The target is a DUF6950 domain-containing protein from Hyphomicrobiales, and the sequence used here may be only one domain of it. The binder is a nanobody (VHH). Everything below, structures and binding outcomes alike, comes from computer prediction; nothing has been measured in a laboratory.

Target sequence: MRIKGWERELRLVVEKHIALPSAYGISDCYIIADDAVEAVTGKRMFTGARGYRTAAGAAKKLRKRGFLTVADAFAARFAEIPAMMAQRGDIGVIHQPNGDVTGGVFTGLGFFTRDGDRAVFLPCTDVARAFRVD

Starting nanobody: EVQLVESGGGLVQAGGSLRLFCAASGFTISDDYMAWLRQAPGKRREWVALITTSGITSYADSVKDRFTISRDNAKNTVSLQMNSLKPEDTAIYFCAREDRSNDALWGQGTQVTVSS

The predicted pose of the binder on its target:
Amino acid sequence: MRIKGWERELRLVVEKHIALPSAYGISDCYIIADDAVEAVTGKRMFTGARGYRTAAGAAKKLRKRGFLTVADAFAARFAEIPAMMAQRGDIGVIHQPNGDVTGGVFTGLGFFTRDGDRAVFLPCTDVARAFRVD
Amino acid sequence: EVQLVESGGGLVQAGGSLRLFCAASGFTISDDYMAWLRQAPGKRREWVALITTSGITSYADSVKDRFTISRDNAKNTVSLQMNSLKPEDTAIYFCAREDRSNDALWGQGTQVTVSS
Repeated sequence: MRIKGWERELRLVVEKHIALPSAYGISDCYIIADDAVEAVTGKRMFTGARGYRTAAGAAKKLRKRGFLTVADAFAARFAEIPAMMAQRGDIGVIHQPNGDVTGGVFTGLGFFTRDGDRAVFLPCTDVARAFRVD
Repeated sequence: EVQLVESGGGLVQAGGSLRLFCAASGFTISDDYMAWLRQAPGKRREWVALITTSGITSYADSVKDRFTISRDNAKNTVSLQMNSLKPEDTAIYFCAREDRSNDALWGQGTQVTVSS
């Protein structure tokens, strides 16, 4: 269920993450998506999924829940939809050239995610899988 | 009647500079995030730069340190200063705004052509 004013809250998520460097547990592909989910629904995706500070710690949080990637976590919480049907506030993943699965959120300016050390907007057509946030 | 109109495009030699302007009409930009995107022939539209309501800026890696986005809320305009231009910067450049409702509005674009 989307909360009233979620559109503005999503803009604040964007502003927060463009001001931050990439850092596991602070601004990474899971945290961006999870902040977006909280902005849209008022609730984080999973209790206790934060609190890591390294890539290994992030992976450990996923594995404890039976997930291999953030896409598995998103699919466990939200219905998967065709990527071309995604709307602002929905989340998704891209497949990086190095094989990484990177999460983000659809916005009016594009798919907001992390690429290297910065948050960026990528073309929505680059998104491999999308999930309806409601 | 709500629209964004880009100007300042043209032909420039590699290494040169160009300043693009975006004028908003029918609304005021003071509560909007403003952005530039571009689309080269045969390619998808890509984000170039963003400036938030508080003045925080961000740039695509391909233009960082060469392009500068600015806003002038009093004149209701946004600009993009483009320095050290390269042939790969050749594209149609679009101004966009994202309002408080996360709704985007796009201009019609202005052509920038960088010759070698």

Residues are numbered sequentially along each chain, not by an antibody scheme. The site on the target mixes charge and grease. R11, R88 and R118 carry positive charge, E15, D115 and D126 carry negative charge, and V14, I18, L109, V120 and F121 offer hydrophobic surface.

In the starting model, binder Y33 (CDR1) hydrogen-bonds to E15 and to the backbone of R11. Binder L50 (CDR2) lies against I18 and F121, while W47 (framework) covers V120 and F121. Binder R44 and D61 form salt bridges with D126 and R118, and the CDR3 loop runs along R11, R88 and G108. This design is the first reference.

## Variant 1: Y33F, D99N, A104V

This trio is predicted to be harmless, ranking about level with the reference, which stays in place. F33 gives up the tyrosine's hydrogen bonds to E15 and the R11 backbone, but rests on R11, V14 and E15. N99 keeps the backbone hydrogen bond to R11 that D99 makes, and V104 adds L109 to the G108 contact of A104. Perhaps the added hydrophobic contact offsets the lost hydrogen bonds.

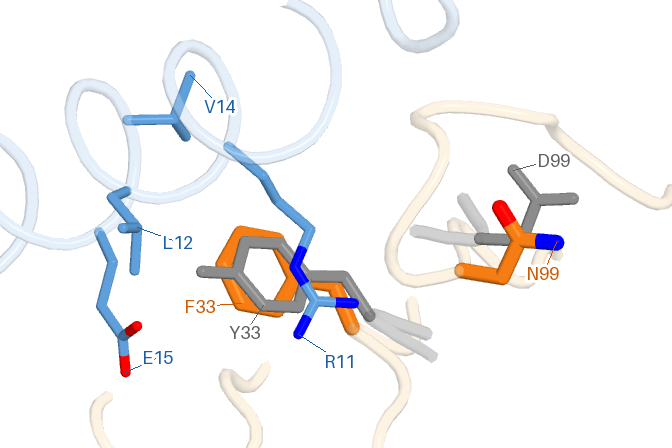
Binder substitutions Y33F and D99N near target R11, L12, V14 and E15, with the old side chains gray, the new ones orange and the target's residues blue. Each close-up shows one of several predicted models, with close polar atoms joined by dashes; the text follows the consensus of the predictions, so the two can differ.

## Variant 2: T53S

Swapping this CDR2 threonine for serine is predicted to be harmless: the ranking hardly moves, and the reference is kept. Both T53 and S53 only graze target R11. Serine is slightly smaller and keeps the hydroxyl, so there is probably little here to gain or lose.

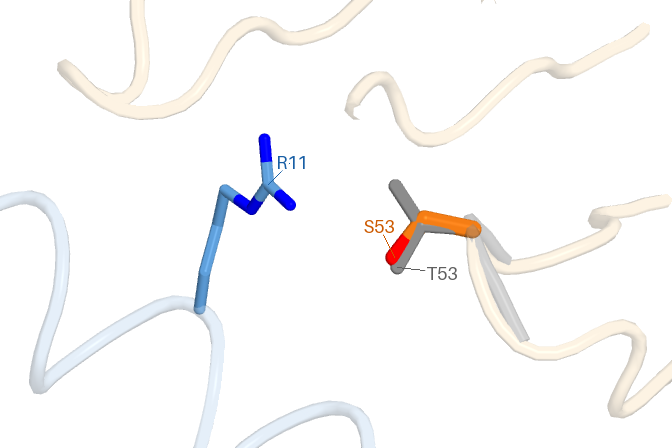
Binder substitution T53S beside target R11.

## Variant 3: Y33H, E98P

Together, these two substitutions are predicted to be severely harmful, and the reference is unchanged. In the reference, Y33 hydrogen-bonds to E15 and the R11 backbone, while E98 (CDR3) touches R11 and L109 and hydrogen-bonds to the G108 backbone. The model does not place the variant reliably, so its new contacts cannot be read. Losing glutamate's negative charge in an arginine-rich area may contribute, but the pair cannot be separated.

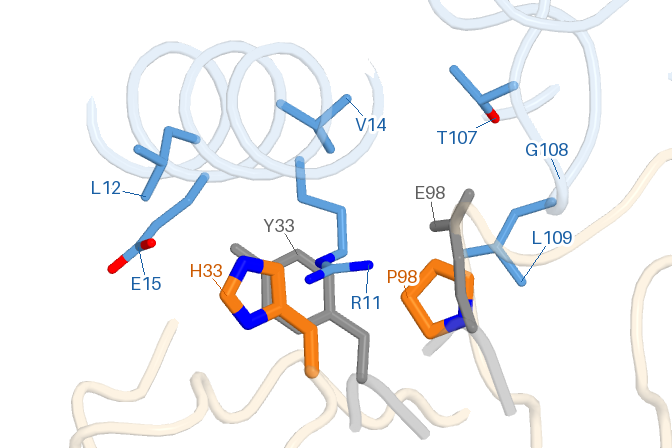
Binder substitutions E98P and Y33H near target R11, L12, V14, E15, T107, G108 and L109.

## Variant 4: Y33I, S101G

Here the pair is predicted to be helpful, and the variant becomes the new reference. I33 loses the tyrosine's hydrogen bonds but lies against R11, V14 and E15. G101 (CDR3) merely brushes E7 and R88, where S101 makes a backbone hydrogen bond to R88. Nearby, T53 gains side-chain and backbone hydrogen bonds to E15, while T52 and S54 lose theirs. An aliphatic side chain may suit the surface around V14, though the gain belongs to the pair.

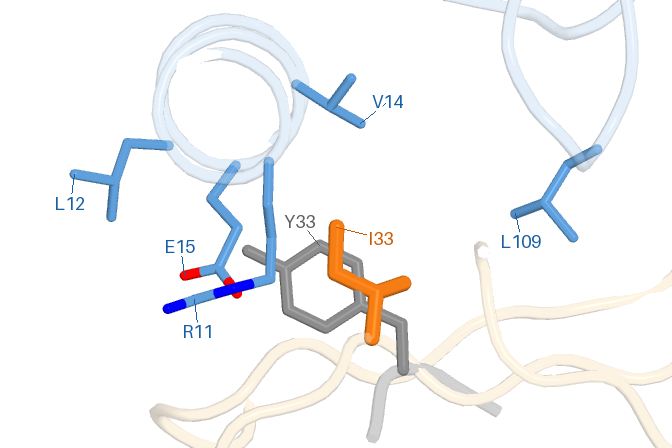
Binder substitution Y33I near target R11, L12, V14, E15 and L109.

## Variant 5: R100I, G101S

Both changes fall in CDR3, and the combination is predicted to be severely harmful, so the reference stands. Before the change, R100 makes a backbone hydrogen bond to target R88 and G101 lightly touches E7 and R88. The variant's position on the target is too uncertain to interpret, and the contacts do not reveal which substitution matters.

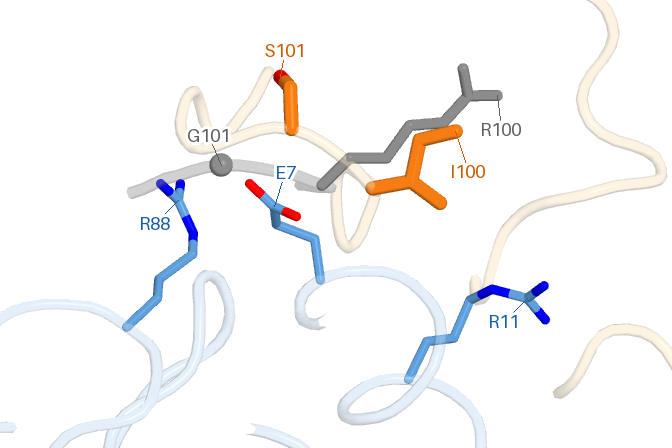
Binder substitutions R100I and G101S near target E7, R11 and R88.

## Variant 6: I33Y, R100I

Returning tyrosine to position 33 alongside R100I is predicted to be severely harmful; the reference does not change. I33 sits against R11, V14 and E15, and R100 bonds to R88 through its backbone. No dependable placement exists for the new side chains. Tyrosine is larger than isoleucine and may no longer fit this version of the interface, but R100I changes at the same time.

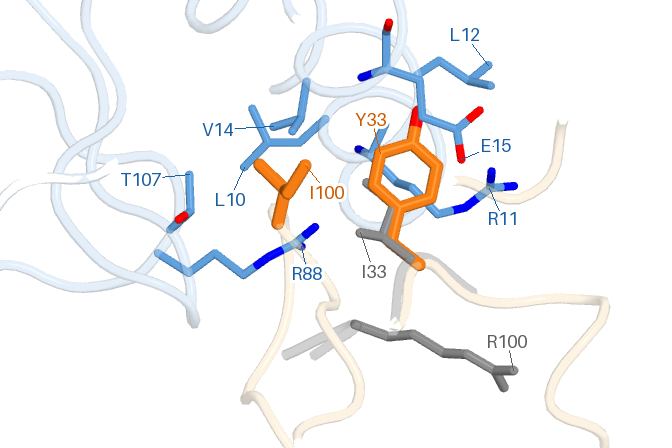
Binder substitutions R100I and I33Y, with the variant laid onto the earlier design's pose, near target L10, R11, L12, V14, E15, R88 and T107.

## Variant 7: A35M, T52I, S58L

Three substitutions make the surface greasier, and together they are predicted to be severely harmful. The reference remains. It has A35 (CDR1) against L109, T52 (CDR2) against E15 and I18, and S58 (CDR2) against I18. The modelled variant lacks a trustworthy arrangement at the site. All three new side chains are larger than the old ones, so crowding is a plausible cause, with no single culprit identified.

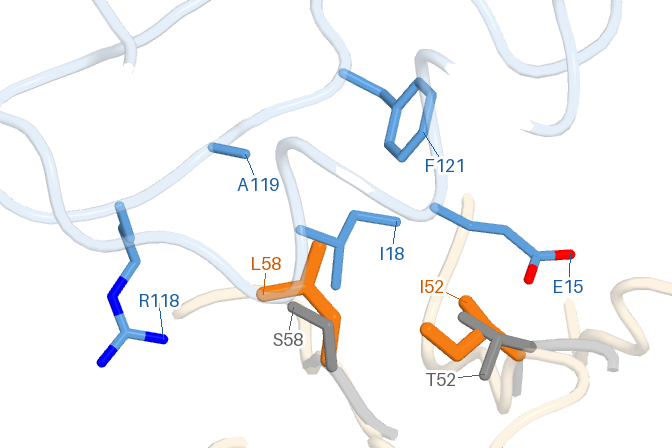
Binder substitutions S58L and T52I near target E15, I18, R118, A119 and F121.

## Variant 8: I33L, T53I, S58A

This combination is predicted to be severely harmful, leaving the reference as it was. I33 contacts R11, V14 and E15; T53 hydrogen-bonds to E15 through both side chain and backbone; S58 touches I18. The prediction gives no reliable view of the replacements. Isoleucine at 53 has no hydroxyl to bond with E15, which may hurt, although the other two changes could share the blame.

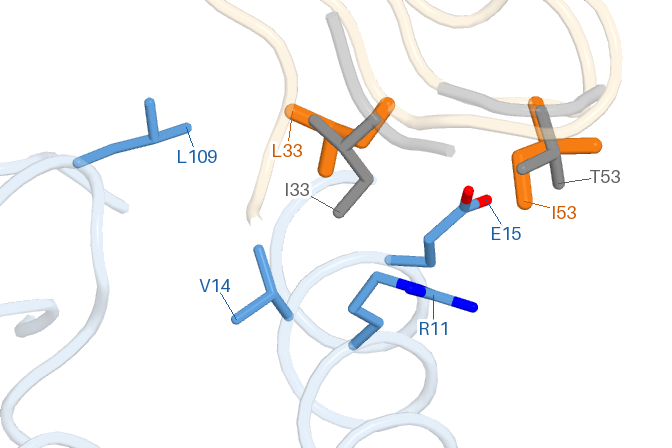
Binder substitutions I33L and T53I near target R11, V14, E15 and L109.

## Variant 9: S58K, R100L

As a pair, these are predicted to be severely harmful, and the reference is retained. K58 still rests on I18, as S58 does. L100 swaps the backbone hydrogen bond to R88 for contact with E7. Elsewhere, R44 loses a hydrogen bond to T125 and Y59 loses its backbone hydrogen bond to R118. Lysine brings positive charge into the neighborhood of R118, a possible source of repulsion.

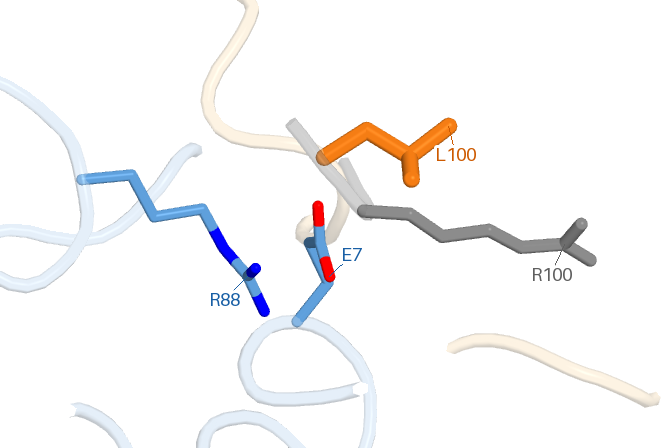
Binder substitution R100L near target E7 and R88.

## Variant 10: R100L

Tested alone, this substitution is predicted to be helpful, and it becomes the new reference. That points to S58K as the damaging partner in the previous variant. L100 has no lasting contact with the target, and the backbone hydrogen bond from R100 to R88 disappears. Meanwhile E98 gains a backbone-to-backbone hydrogen bond with G108, and D99 settles against R88. Removing a positive charge near target arginines may ease repulsion.

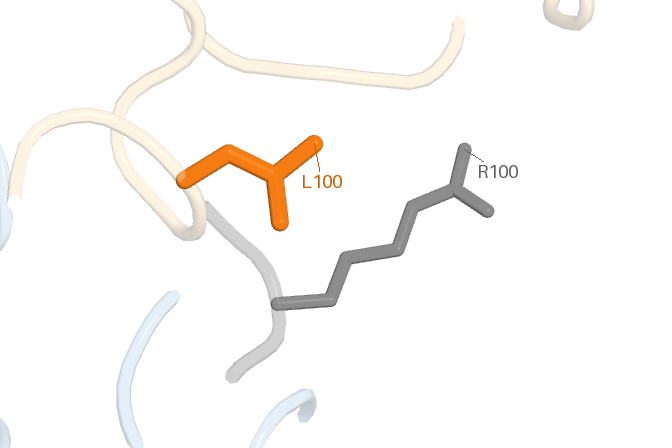
Binder substitution R100L, with the old binder laid onto the new pose and no target residue close enough to be drawn.

## Variant 11: S58L

On its own, this substitution is predicted to be severely harmful, and the reference is kept. S58 touches I18 and hydrogen-bonds to R118; L58 leans on A119 instead. CDR3 also loses the E98–G108 backbone hydrogen bond and the D99 contact with R88. Leucine has no polar group to offer R118, a likely part of the problem.

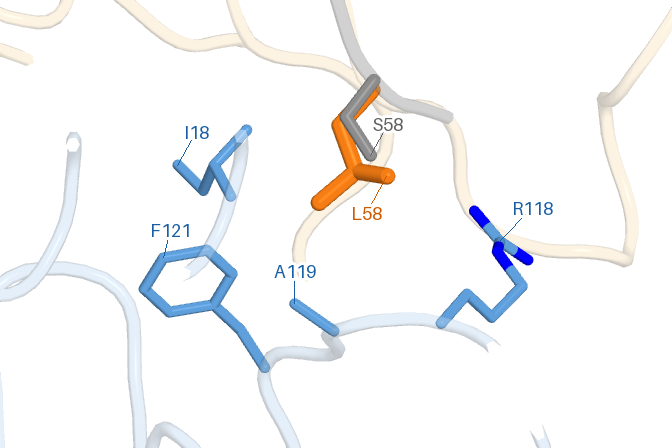
Binder substitution S58L near target I18, R118, A119 and F121.

## Variant 12: A35M

This single CDR1 substitution is predicted to be severely harmful, so the reference holds. A35 is a small residue resting on L109. With methionine there, the model no longer settles on a clear binding position. The likeliest explanation is size: methionine is much longer than alanine.

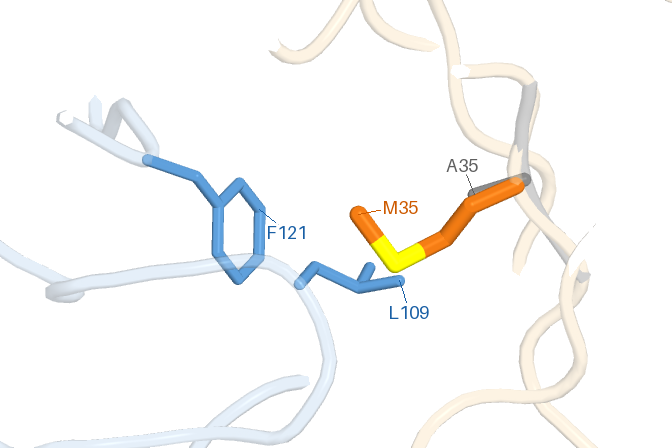
Binder substitution A35M, with the variant laid onto the earlier design's pose, near target L109 and F121.

## Variant 13: D32N, I33V, L50A

The three substitutions are jointly predicted to be helpful, giving a new reference. N32, like D32, only skims R11. V33 keeps R11 and E15 but drops V14, and A50 retains just a light touch on I18 and F121, which L50 covers more fully. S58 loses I18, while D31 gains a backbone hydrogen bond to R11 and E98 reaches V14. Smaller side chains may let neighboring residues settle better, but no one substitution can claim the gain.

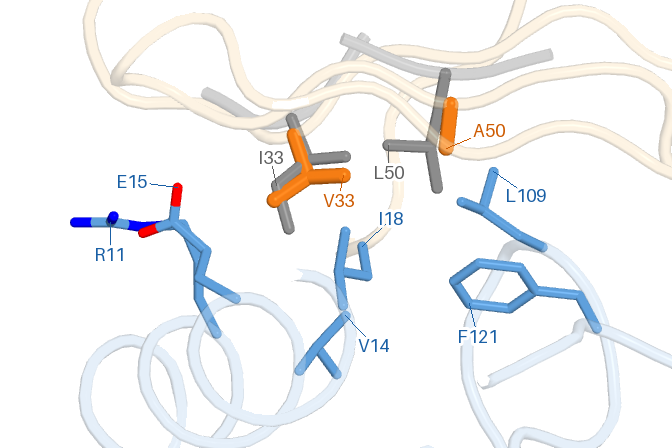
Binder substitutions I33V and L50A near target R11, V14, E15, I18, L109 and F121.

## Variant 14: V33Y

Placing tyrosine at 33, now as the only change, is predicted to be severely harmful. The reference stays. V33 rests compactly on R11 and E15, whereas the tyrosine variant has no well-defined placement. Tyrosine is far bulkier than valine, and the surrounding interface may no longer have room for it.

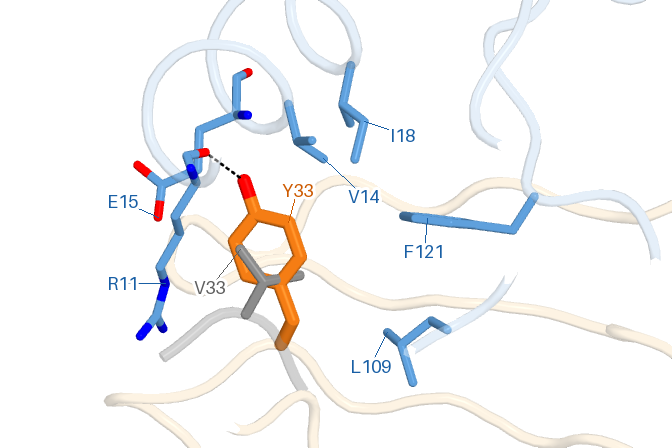
Binder substitution V33Y near target R11, V14, E15, I18, L109 and F121.

## Variant 15: E98W

Tryptophan at this CDR3 position is predicted to be severely harmful, and the reference is unchanged. E98 contacts V14, T107 and L109, forms a salt bridge with R88 and shares a backbone hydrogen bond with G108. W98 touches more residues, adding R11 and G108, but loses both of those bonds. D103 picks up a salt bridge with R88, so the lost charge may be only part of the explanation.

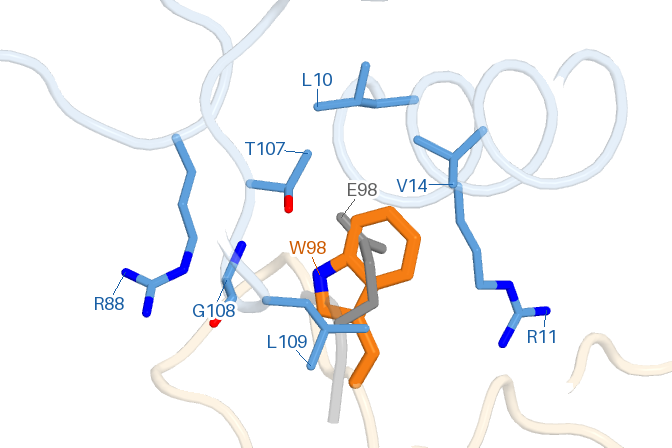
Binder substitution E98W near target L10, R11, V14, R88, T107, G108 and L109.

## Variant 16: V33K, A50Y

This pair is predicted to be severely harmful, and the reference survives. V33 lies on R11 and E15, and A50 lightly meets I18 and F121. The new pair yields no interpretable contacts. Both side chains are much larger than those they replace, so crowding is a reasonable suspicion, though their effects are not separated.

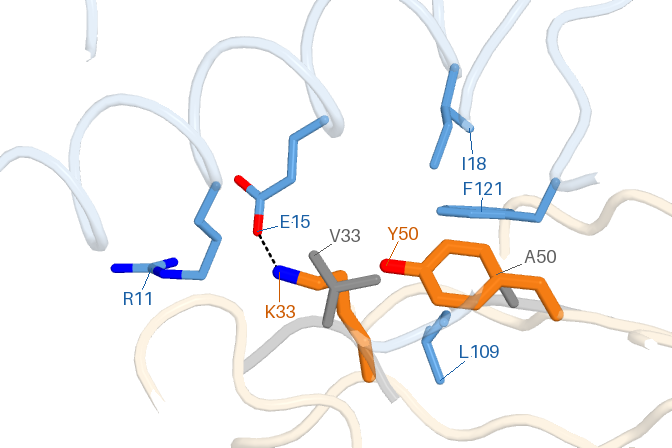
Binder substitutions V33K and A50Y near target R11, E15, I18, L109 and F121.

## The best design and its lessons

The best design overall is the one carrying D32N, Y33V, L50A, R100L and S101G relative to the start. It is predicted to be far better than the starting nanobody.

Final sequence: EVQLVESGGGLVQAGGSLRLFCAASGFTISDNVMAWLRQAPGKRREWVAAITTSGITSYADSVKDRFTISRDNAKNTVSLQMNSLKPEDTAIYFCAREDLGNDALWGQGTQVTVSS

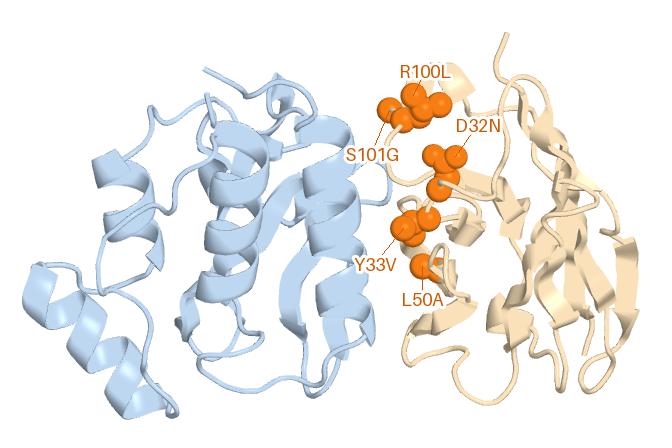
The whole final complex, with the target pale blue, the binder pale orange and the side chains that differ from the start shown as orange spheres.

The predictions favor a binder that matches the target's charges and stays compact in the middle. At position 33, a small branched aliphatic residue suits R11 and E15. Tyrosine is harmful once the interface has adapted, and histidine, leucine and lysine appear only in failing combinations. Position 35 should stay small against L109. Alanine at 50 sits in the best design, but its own effect is untested.

At 58, serine suits I18 and R118; leucine fails alone, and lysine probably does harm too. At 53, a hydroxyl looks useful for meeting E15, although T53I was never tested alone.

In CDR3, E98 is worth keeping for R88 and G108. Leucine is favored over arginine at 100, but isoleucine there appears only in failing pairs, so hydrophobicity is no guarantee. Around the edge, the predicted interface also relies on R44 with D126, D61 with R118, and W47 over V120 and F121; none of these was varied. Above all, avoid adding bulk at the center or trading a well-matched charge for more contact area.